The target is a DUF6504 domain-containing protein from Micrococcales.

Target sequence: MRRCAEAVEVRTVQEIGAERPDAFVWRGRLYVVCEVVDRWFRRHPWWRHVTEDDGLAWETGADETVWRVEARAGRHQPMGVFDLVAPPAGVAAGWQLDRVLD

Starting antibody Fv, numbered sequentially along each chain: VH: QVQLQQSGPRLVRPSQTLSLTCAISGDSITRASVDWSWIRQSPSRGLEWLGRTYYDSQWYNDYAVSVKSRITVNPDTSRNQFTLQLNSVTPEDTALYYCARENVIVKRPTIVIDYWGQGTLVTVSS VL: QSALTQPASVSGSPGQSITISCTGTSSNVGGYNGVSWYQQHPDKAPKVLLYEYSKRASGVSSRFSGSKSGNTASLTISGLQAEDQADYHCSSFGRKLTWVFGGGTKLTVL

In silico complex, binder last:
Amino acid sequence: MRRCAEAVEVRTVQEIGAERPDAFVWRGRLYVVCEVVDRWFRRHPWWRHVTEDDGLAWETGADETVWRVEARAGRHQPMGVFDLVAPPAGVAAGWQLDRVLD
Amino acid sequence: QVQLQQSGPRLVRPSQTLSLTCAISGDSITRASVDWSWIRQSPSRGLEWLGRTYYDSQWYNDYAVSVKSRITVNPDTSRNQFTLQLNSVTPEDTALYYCARENVIVKRPTIVIDYWGQGTLVTVSS
Amino acid sequence: QSALTQPASVSGSPGQSITISCTGTSSNVGGYNGVSWYQQHPDKAPKVLLYEYSKRASGVSSRFSGSKSGNTASLTISGLQAEDQADYHCSSFGRKLTWVFGGGTKLTVL
């Protein structure tokens, strides 16, 4: 399992209730998503302003969506597992490849 | 500008090996965002993608199921070219053969076949 | 049998618009990479016109446009000219990481 922090271009498709990743480019190669394995939310780390209202120790950043996908760049390359991180809604940022699972 | 120049014999006997070469100018065969492929065209089957070679830390090949038992695509980095070998040919392999570049358009992202060689008509006949 | 179905031929007169269809399934026409369109004049290699259903390749006239509805992609040529007489091929790139081509459409300019 390898941690990454690489910008990736991701294409999504509309599914019921969500847009899911369908392909991405990593290091010049087009990876085709074969299956979405998991999806979860996490706090975006770019923040942060803990407000003066002490009852709001909430961070002002929006949640990121992490997509764990199976994908491959070639028919004879092994299927890989990748964690793709979508930017929070309304944030002018691109997708990130957070983790490559061996 | 990218150009693909093909060469090789135009007549091959049945059961023999068809062999064609594609020389690349204006690009590198090891460039990460491209794959190098062979496509053929016949009146009965139209355009048919045969296979590719590409470099991603090492060389890989992908082949169409219909020909994978008989096809080899080999890169030659020193000459910036790649070859098609198709074994055990029959008259059904008579076709116009093209080499081509499959290019990733990163911004979309998507992939497209954006450059084609001039074509080589190969006849398989006794 | 091609997985992508195109009409064998279409015809039109100069100045008219014509449309060529490419019908498949959700796994190819409706898939991620979309449909690409190629123009092929007699004795010439194919040349890419459109990719991703509707994006024009560099140098391609705006008379060529594309669309998708369900599992059918369409190529439209407006202001038909004699030089548009050629074969037109659709293709898709799917989750099997292979290209599939339609059977091709011969366009005759009357």

The structures and binding effects described here, however plausible, are computed rather than measured.

## Variant 1: heavy Y60Q + light R95K

Against the starting design, heavy Y60Q + light R95K is predicted to lose heavily on binding. Heavy Y60 rests against target Q77, while light R95 forms a salt bridge with target D22, touches V32 and hydrogen-bonds to the V33 backbone. The variant cannot be placed reliably on the target. Lysine may fail to reproduce arginine's network, but either substitution could be responsible.

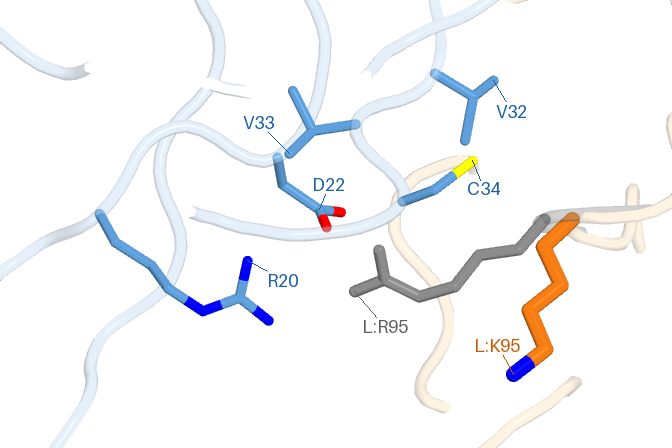
Light R95K laid onto the earlier pose, with the old side chain gray, the new one orange and target R20, D22, V32 and V33 blue. Throughout, dashed lines are the polar contacts of just the one model drawn; the text follows the consensus of the predictions, so the two can differ.

## Variant 2: light L97F

The binder bearing light L97F is predicted to engage the target more tightly than the running best does. Leucine contacts target V32, R72 and G74; phenylalanine keeps these and reaches A73 and R75, so the broader ring probably covers this loop better. Elsewhere, heavy Y54 gains a hydrogen bond to target Q77, and heavy D62 loses one to the target R75 backbone. This becomes the running best.

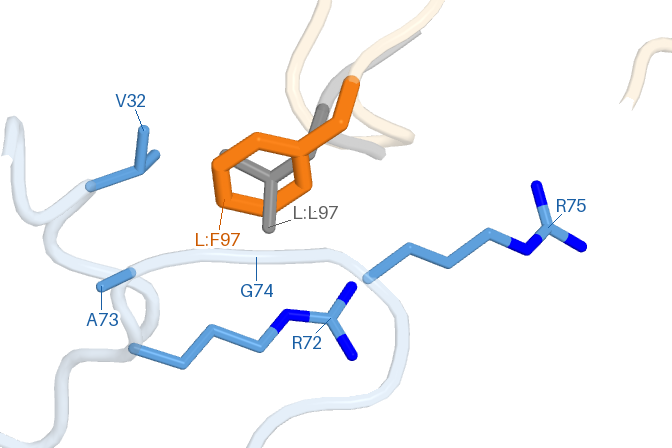
Light L97F beside target V32 and R72 through R75.

## Variant 3: heavy Y54D

The heavy Y54D variant shows much poorer predicted binding. Tyrosine lies against target R29 and hydrogen-bonds to Q77. Aspartate makes a salt bridge with R29, but both this position and heavy D56 lose their bonds to target Q77. A new charge pair apparently cannot replace the ring's surface and reach.

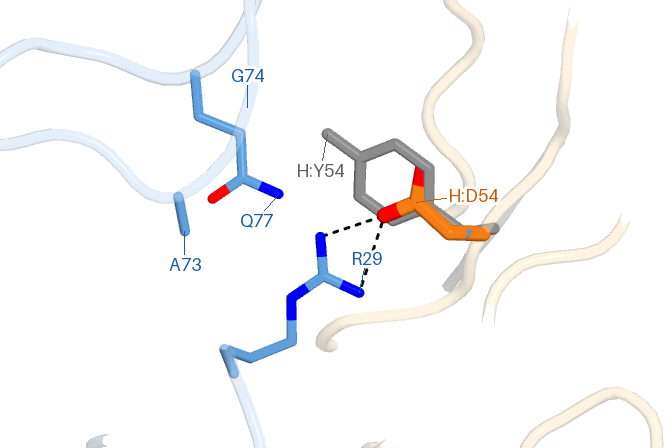
Heavy Y54D with target R29, A73, G74 and Q77.

## Variant 4: heavy V106K + light K96S

Heavy V106K + light K96S is expected to leave binding neither tighter nor looser. Heavy V106 touches target E9 and V25, whereas lysine retains only V25 and finds no salt bridge with E9. Light position 96 just grazes target R75 as either lysine or serine. Neither substitution is kept.

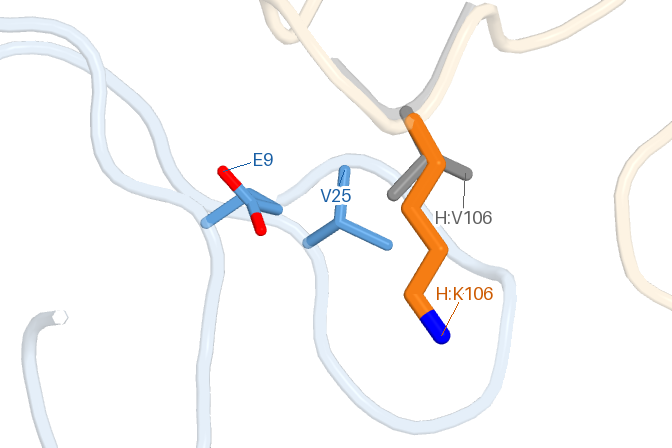
Heavy V106K near target E9 and V25.

## Variant 5: heavy A32V + light E52W

Against the running best, heavy A32V + light E52W is a predicted tie. Valine preserves alanine's backbone hydrogen bond to target R29 and adds packing there, while heavy V104 picks up target L30. Tryptophan stays against target R11 but gives up glutamate's salt bridge. Gains and losses may cancel, and the pair is dropped.

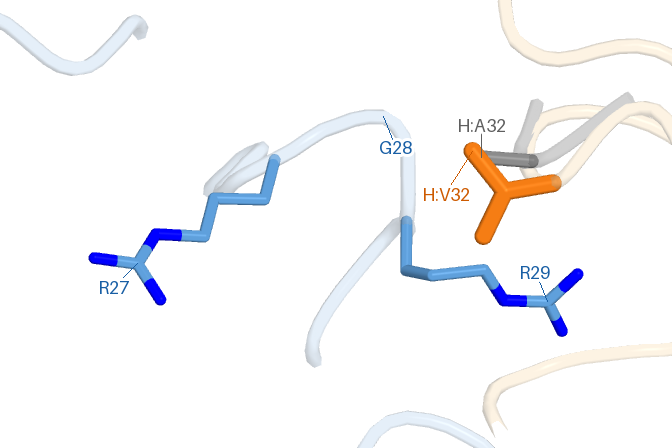
Heavy A32V alongside target R27, G28 and R29.

## Variant 6: heavy D56N + heavy I113L

With heavy D56N + heavy I113L, the binder is modelled as holding the target less tightly. Asparagine maintains aspartate's contact with target R29 and hydrogen bond to Q77, and heavy position 113 has no consistent contact either way. New contacts even appear at target G28 and E9, so the contacts do not explain the decline. Losing negative charge beside target R29 is one possibility, though the substitutions are not tested separately.

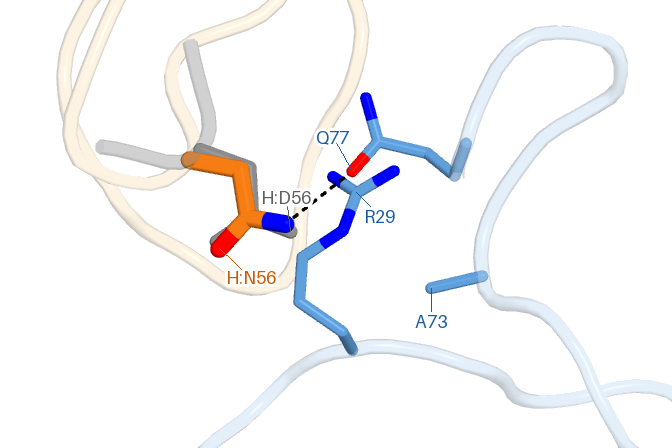
Heavy D56N with target R29, A73 and Q77.

## Variant 7: heavy K107N

The heavy K107N variant shows essentially unchanged computed binding and is not retained. Both side chains only brush target E9, suggesting that this CDR-H3 lysine contributes little despite the nearby opposite charge.

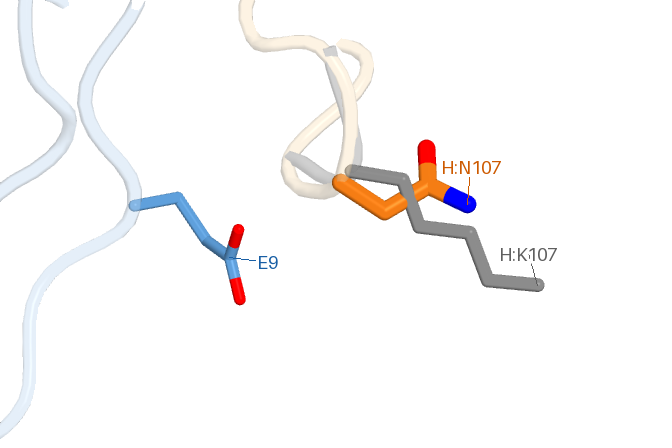
Heavy K107N next to target E9.

## Variant 8: heavy S33W

Heavy S33W is predicted to make a far looser binder than the running best. Serine sits against target G28, and with tryptophan no dependable binding arrangement emerges. Because glycine has no side chain, CDR-H1 can approach closely here, probably leaving too little room for an indole ring.

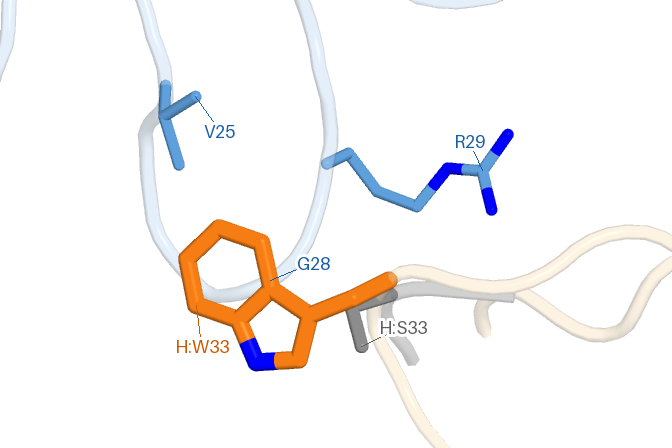
Heavy S33W with target V25, G28 and R29.

## Variant 9: heavy P109E

Against the running best, heavy P109E loses on predicted binding. This CDR-H3 proline nestles among target strand residues E9, V10, R11, F24, V25 and L30. Glutamate keeps the backbone hydrogen bond to R11 but loses F24 and L30 and puts a negative charge near E9. Reduced hydrophobic contact and repulsion plausibly both contribute.

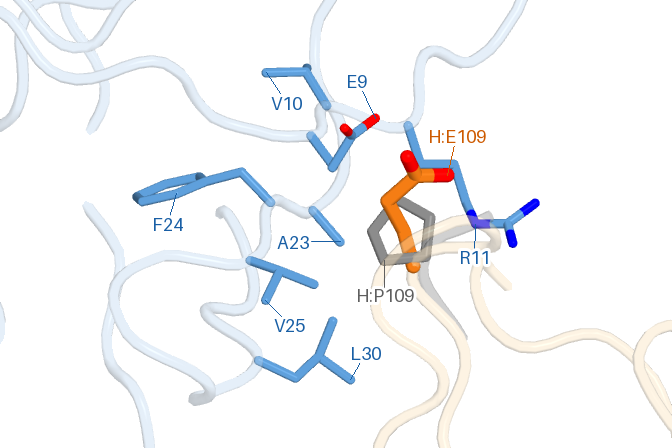
Heavy P109E amid target E9, R11, F24, V25 and L30.

## Variant 10: heavy S33H

The binder bearing heavy S33H is expected to engage the target less tightly. Like serine, histidine touches target G28, and it adds a backbone-to-backbone hydrogen bond there. However, heavy A32 loses its backbone bond to target R29, and heavy V106 leaves target E9. As with tryptophan, extra bulk may disturb how the loop sits.

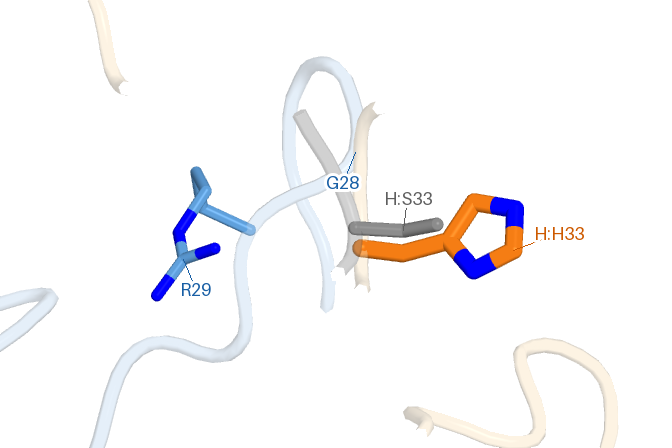
Heavy S33H beside target G28 and R29.

## Variant 11: heavy R108W + light F97E

The heavy R108W + light F97E variant shows far poorer predicted binding, with no trustworthy model of the complex. Beforehand, heavy R108 only skims target V10 and R11, while light F97 covers target V32 and R72 through R75. Trading that ring for a charge that is costly to bury seems the likelier cause, although the tryptophan cannot be excluded.

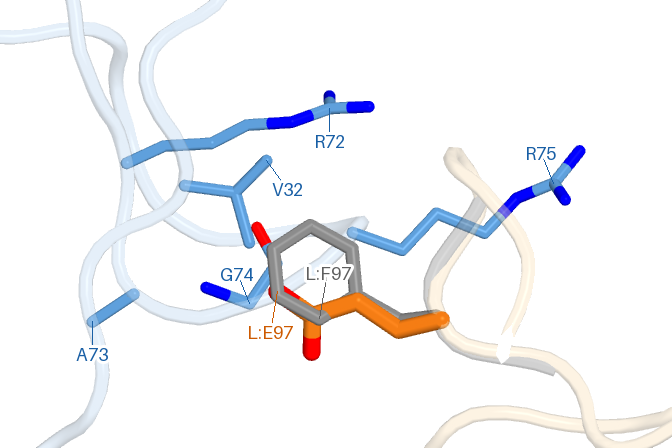
Light F97E laid onto the earlier pose, with target V32 and R72 through R75.

## Variant 12: heavy Y54R

Heavy Y54R makes the binder much looser in the prediction, and its position on the target becomes uncertain. In place of the tyrosine that links target R29 and Q77, arginine would bring a positive charge up to R29. Since aspartate also fares badly, loss of the tyrosine is a better shared explanation than charge alone.

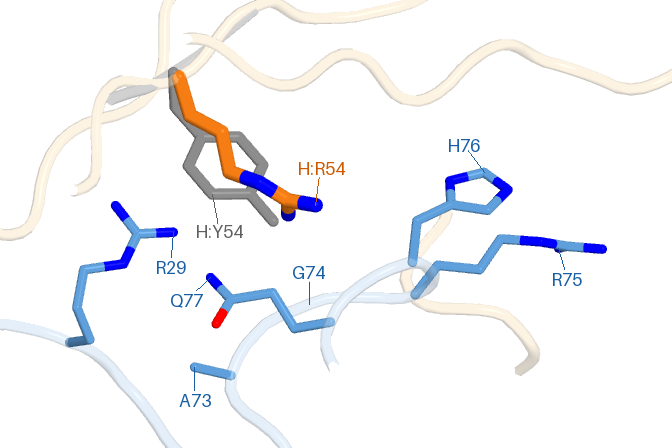
Heavy Y54R laid onto the earlier pose, with target R29 and A73 through Q77.

## Variant 13: heavy I111K

Against the running best, heavy I111K wins on predicted binding. Isoleucine and lysine both lean on target L30, and heavy V104 now touches it too. Lysine's hydrocarbon stem can supply packing while its charged tip stays solvated. No new salt bridge appears, so a subtle adjustment of CDR-H3 may underlie the gain. The substitution joins light L97F in the running best.

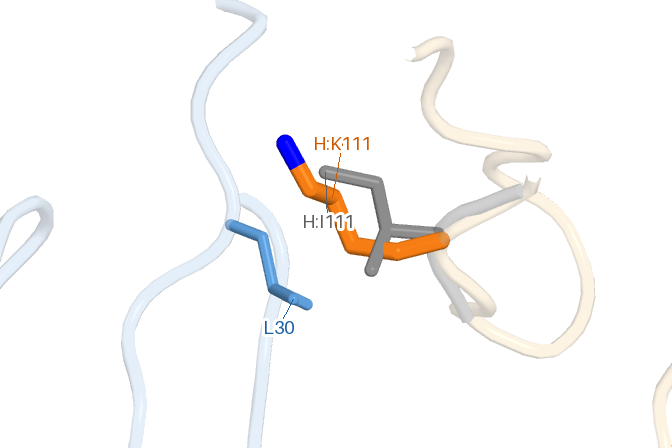
Heavy I111K against target L30.

## Variant 14: heavy P109M

The binder bearing heavy P109M is predicted to grip less tightly than the running best does. Methionine retains target E9, V10, R11 and V25 but, like glutamate, loses F24 and L30. Contacts also shift around CDR-H2, where heavy Y54 loses its bond to target Q77. Hydrophobicity alone seems insufficient, which points to proline's compact, rigid ring.

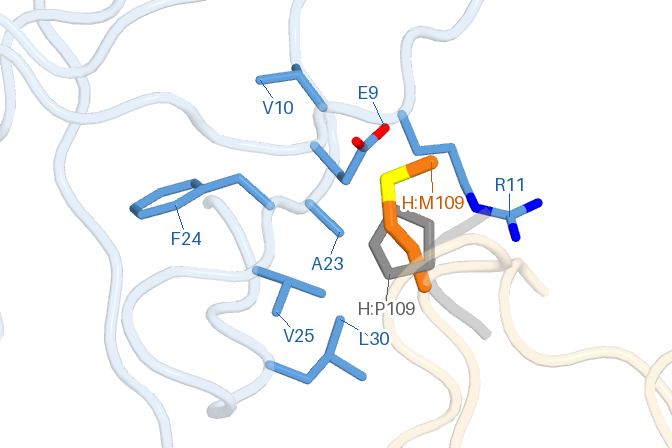
Heavy P109M among target E9, R11, F24, V25 and L30.

## Variant 15: light Y32F + light K96D

The light Y32F + light K96D variant shows better predicted binding, and both substitutions are carried forward. Phenylalanine keeps tyrosine's backbone hydrogen bond to target R11 and its packing against D22, A23 and V32. Aspartate, like lysine, hardly meets target R75, and heavy V104 loses target L30, so the contacts offer no clear explanation. A more suitable charge near target R75 or removal of an unneeded hydroxyl could help, but neither is isolated.

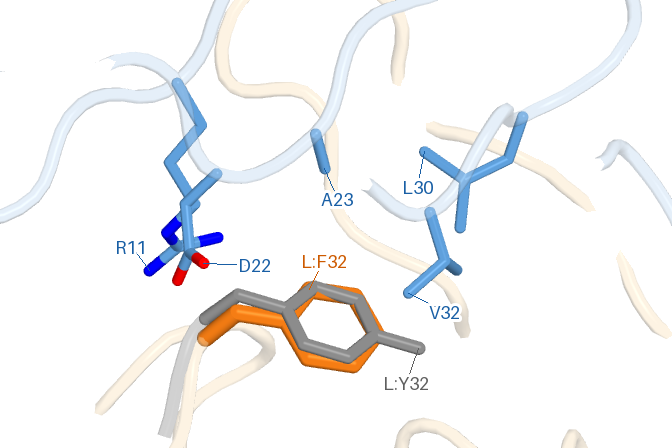
Light Y32F with target R11, D22, A23, L30 and V32.

## Variant 16: heavy S33M + heavy P109G

Heavy S33M + heavy P109G is expected to loosen binding relative to the running best. Methionine still touches target G28, as serine does. Glycine trades proline's broad packing for glancing contact with target R11, V25 and L30, and new contacts from heavy V104, R108 and T110 apparently fail to compensate. Other replacements at both positions also score worse, so either substitution may contribute.

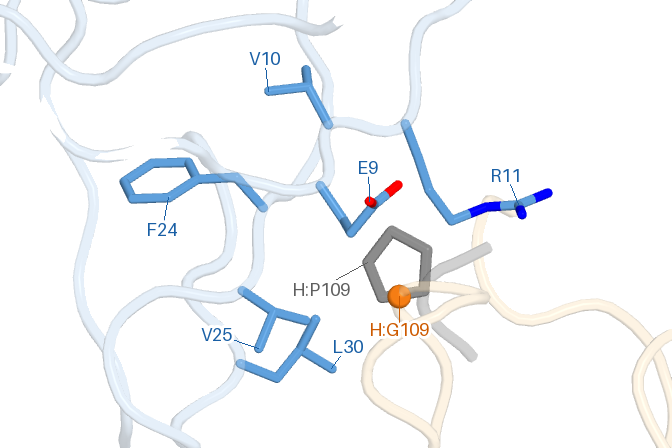
Heavy P109G with target E9, R11, F24, V25 and L30.

## The overall best

Variant 15 is the overall best, carrying heavy I111K + light Y32F + light K96D + light L97F. It has a confidently modelled interface and is predicted to bind far better than the starting design.

Final sequence: VH: QVQLQQSGPRLVRPSQTLSLTCAISGDSITRASVDWSWIRQSPSRGLEWLGRTYYDSQWYNDYAVSVKSRITVNPDTSRNQFTLQLNSVTPEDTALYYCARENVIVKRPTKVIDYWGQGTLVTVSS VL: QSALTQPASVSGSPGQSITISCTGTSSNVGGFNGVSWYQQHPDKAPKVLLYEYSKRASGVSSRFSGSKSGNTASLTISGLQAEDQADYHCSSFGRDFTWVFGGGTKLTVL

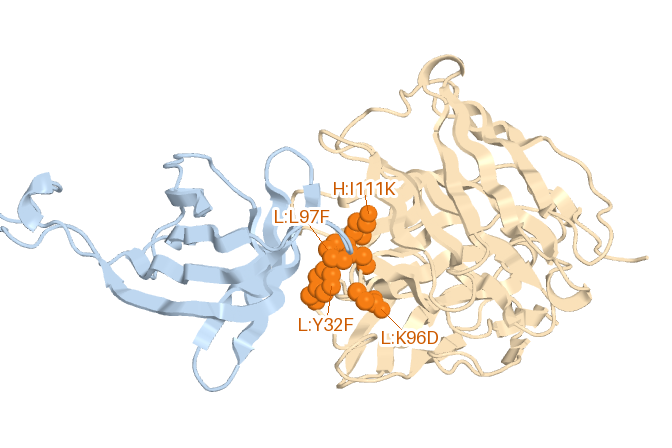
The final complex, with the target pale blue, the binder pale orange and side chains that differ from the start as orange spheres.

## What this target wants

The predictions favor close packing on the target's strands: proline at heavy 109 against target F24, V25 and L30, and lysine over isoleucine at heavy 111 beside L30. They also favor aromatic rings, with light F97 covering target V32 and R72 through R75, and heavy Y54 linking target R29 to Q77. Light F32 and D96 are supported only as a pair.

Around this packing, the best model keeps complementary charges: heavy D35 and D56 by target R29, light E52 by target R11, and light R95 by target D22, though none is tested alone. Heavy 106 and 107 appear more tolerant.

The predictions argue against bulk at heavy 33, either charge at heavy 54, and replacing the proline at heavy 109. An acid at light 97 is also suspect, since a complementary charge appears to be a poor trade for a well-seated ring on this surface.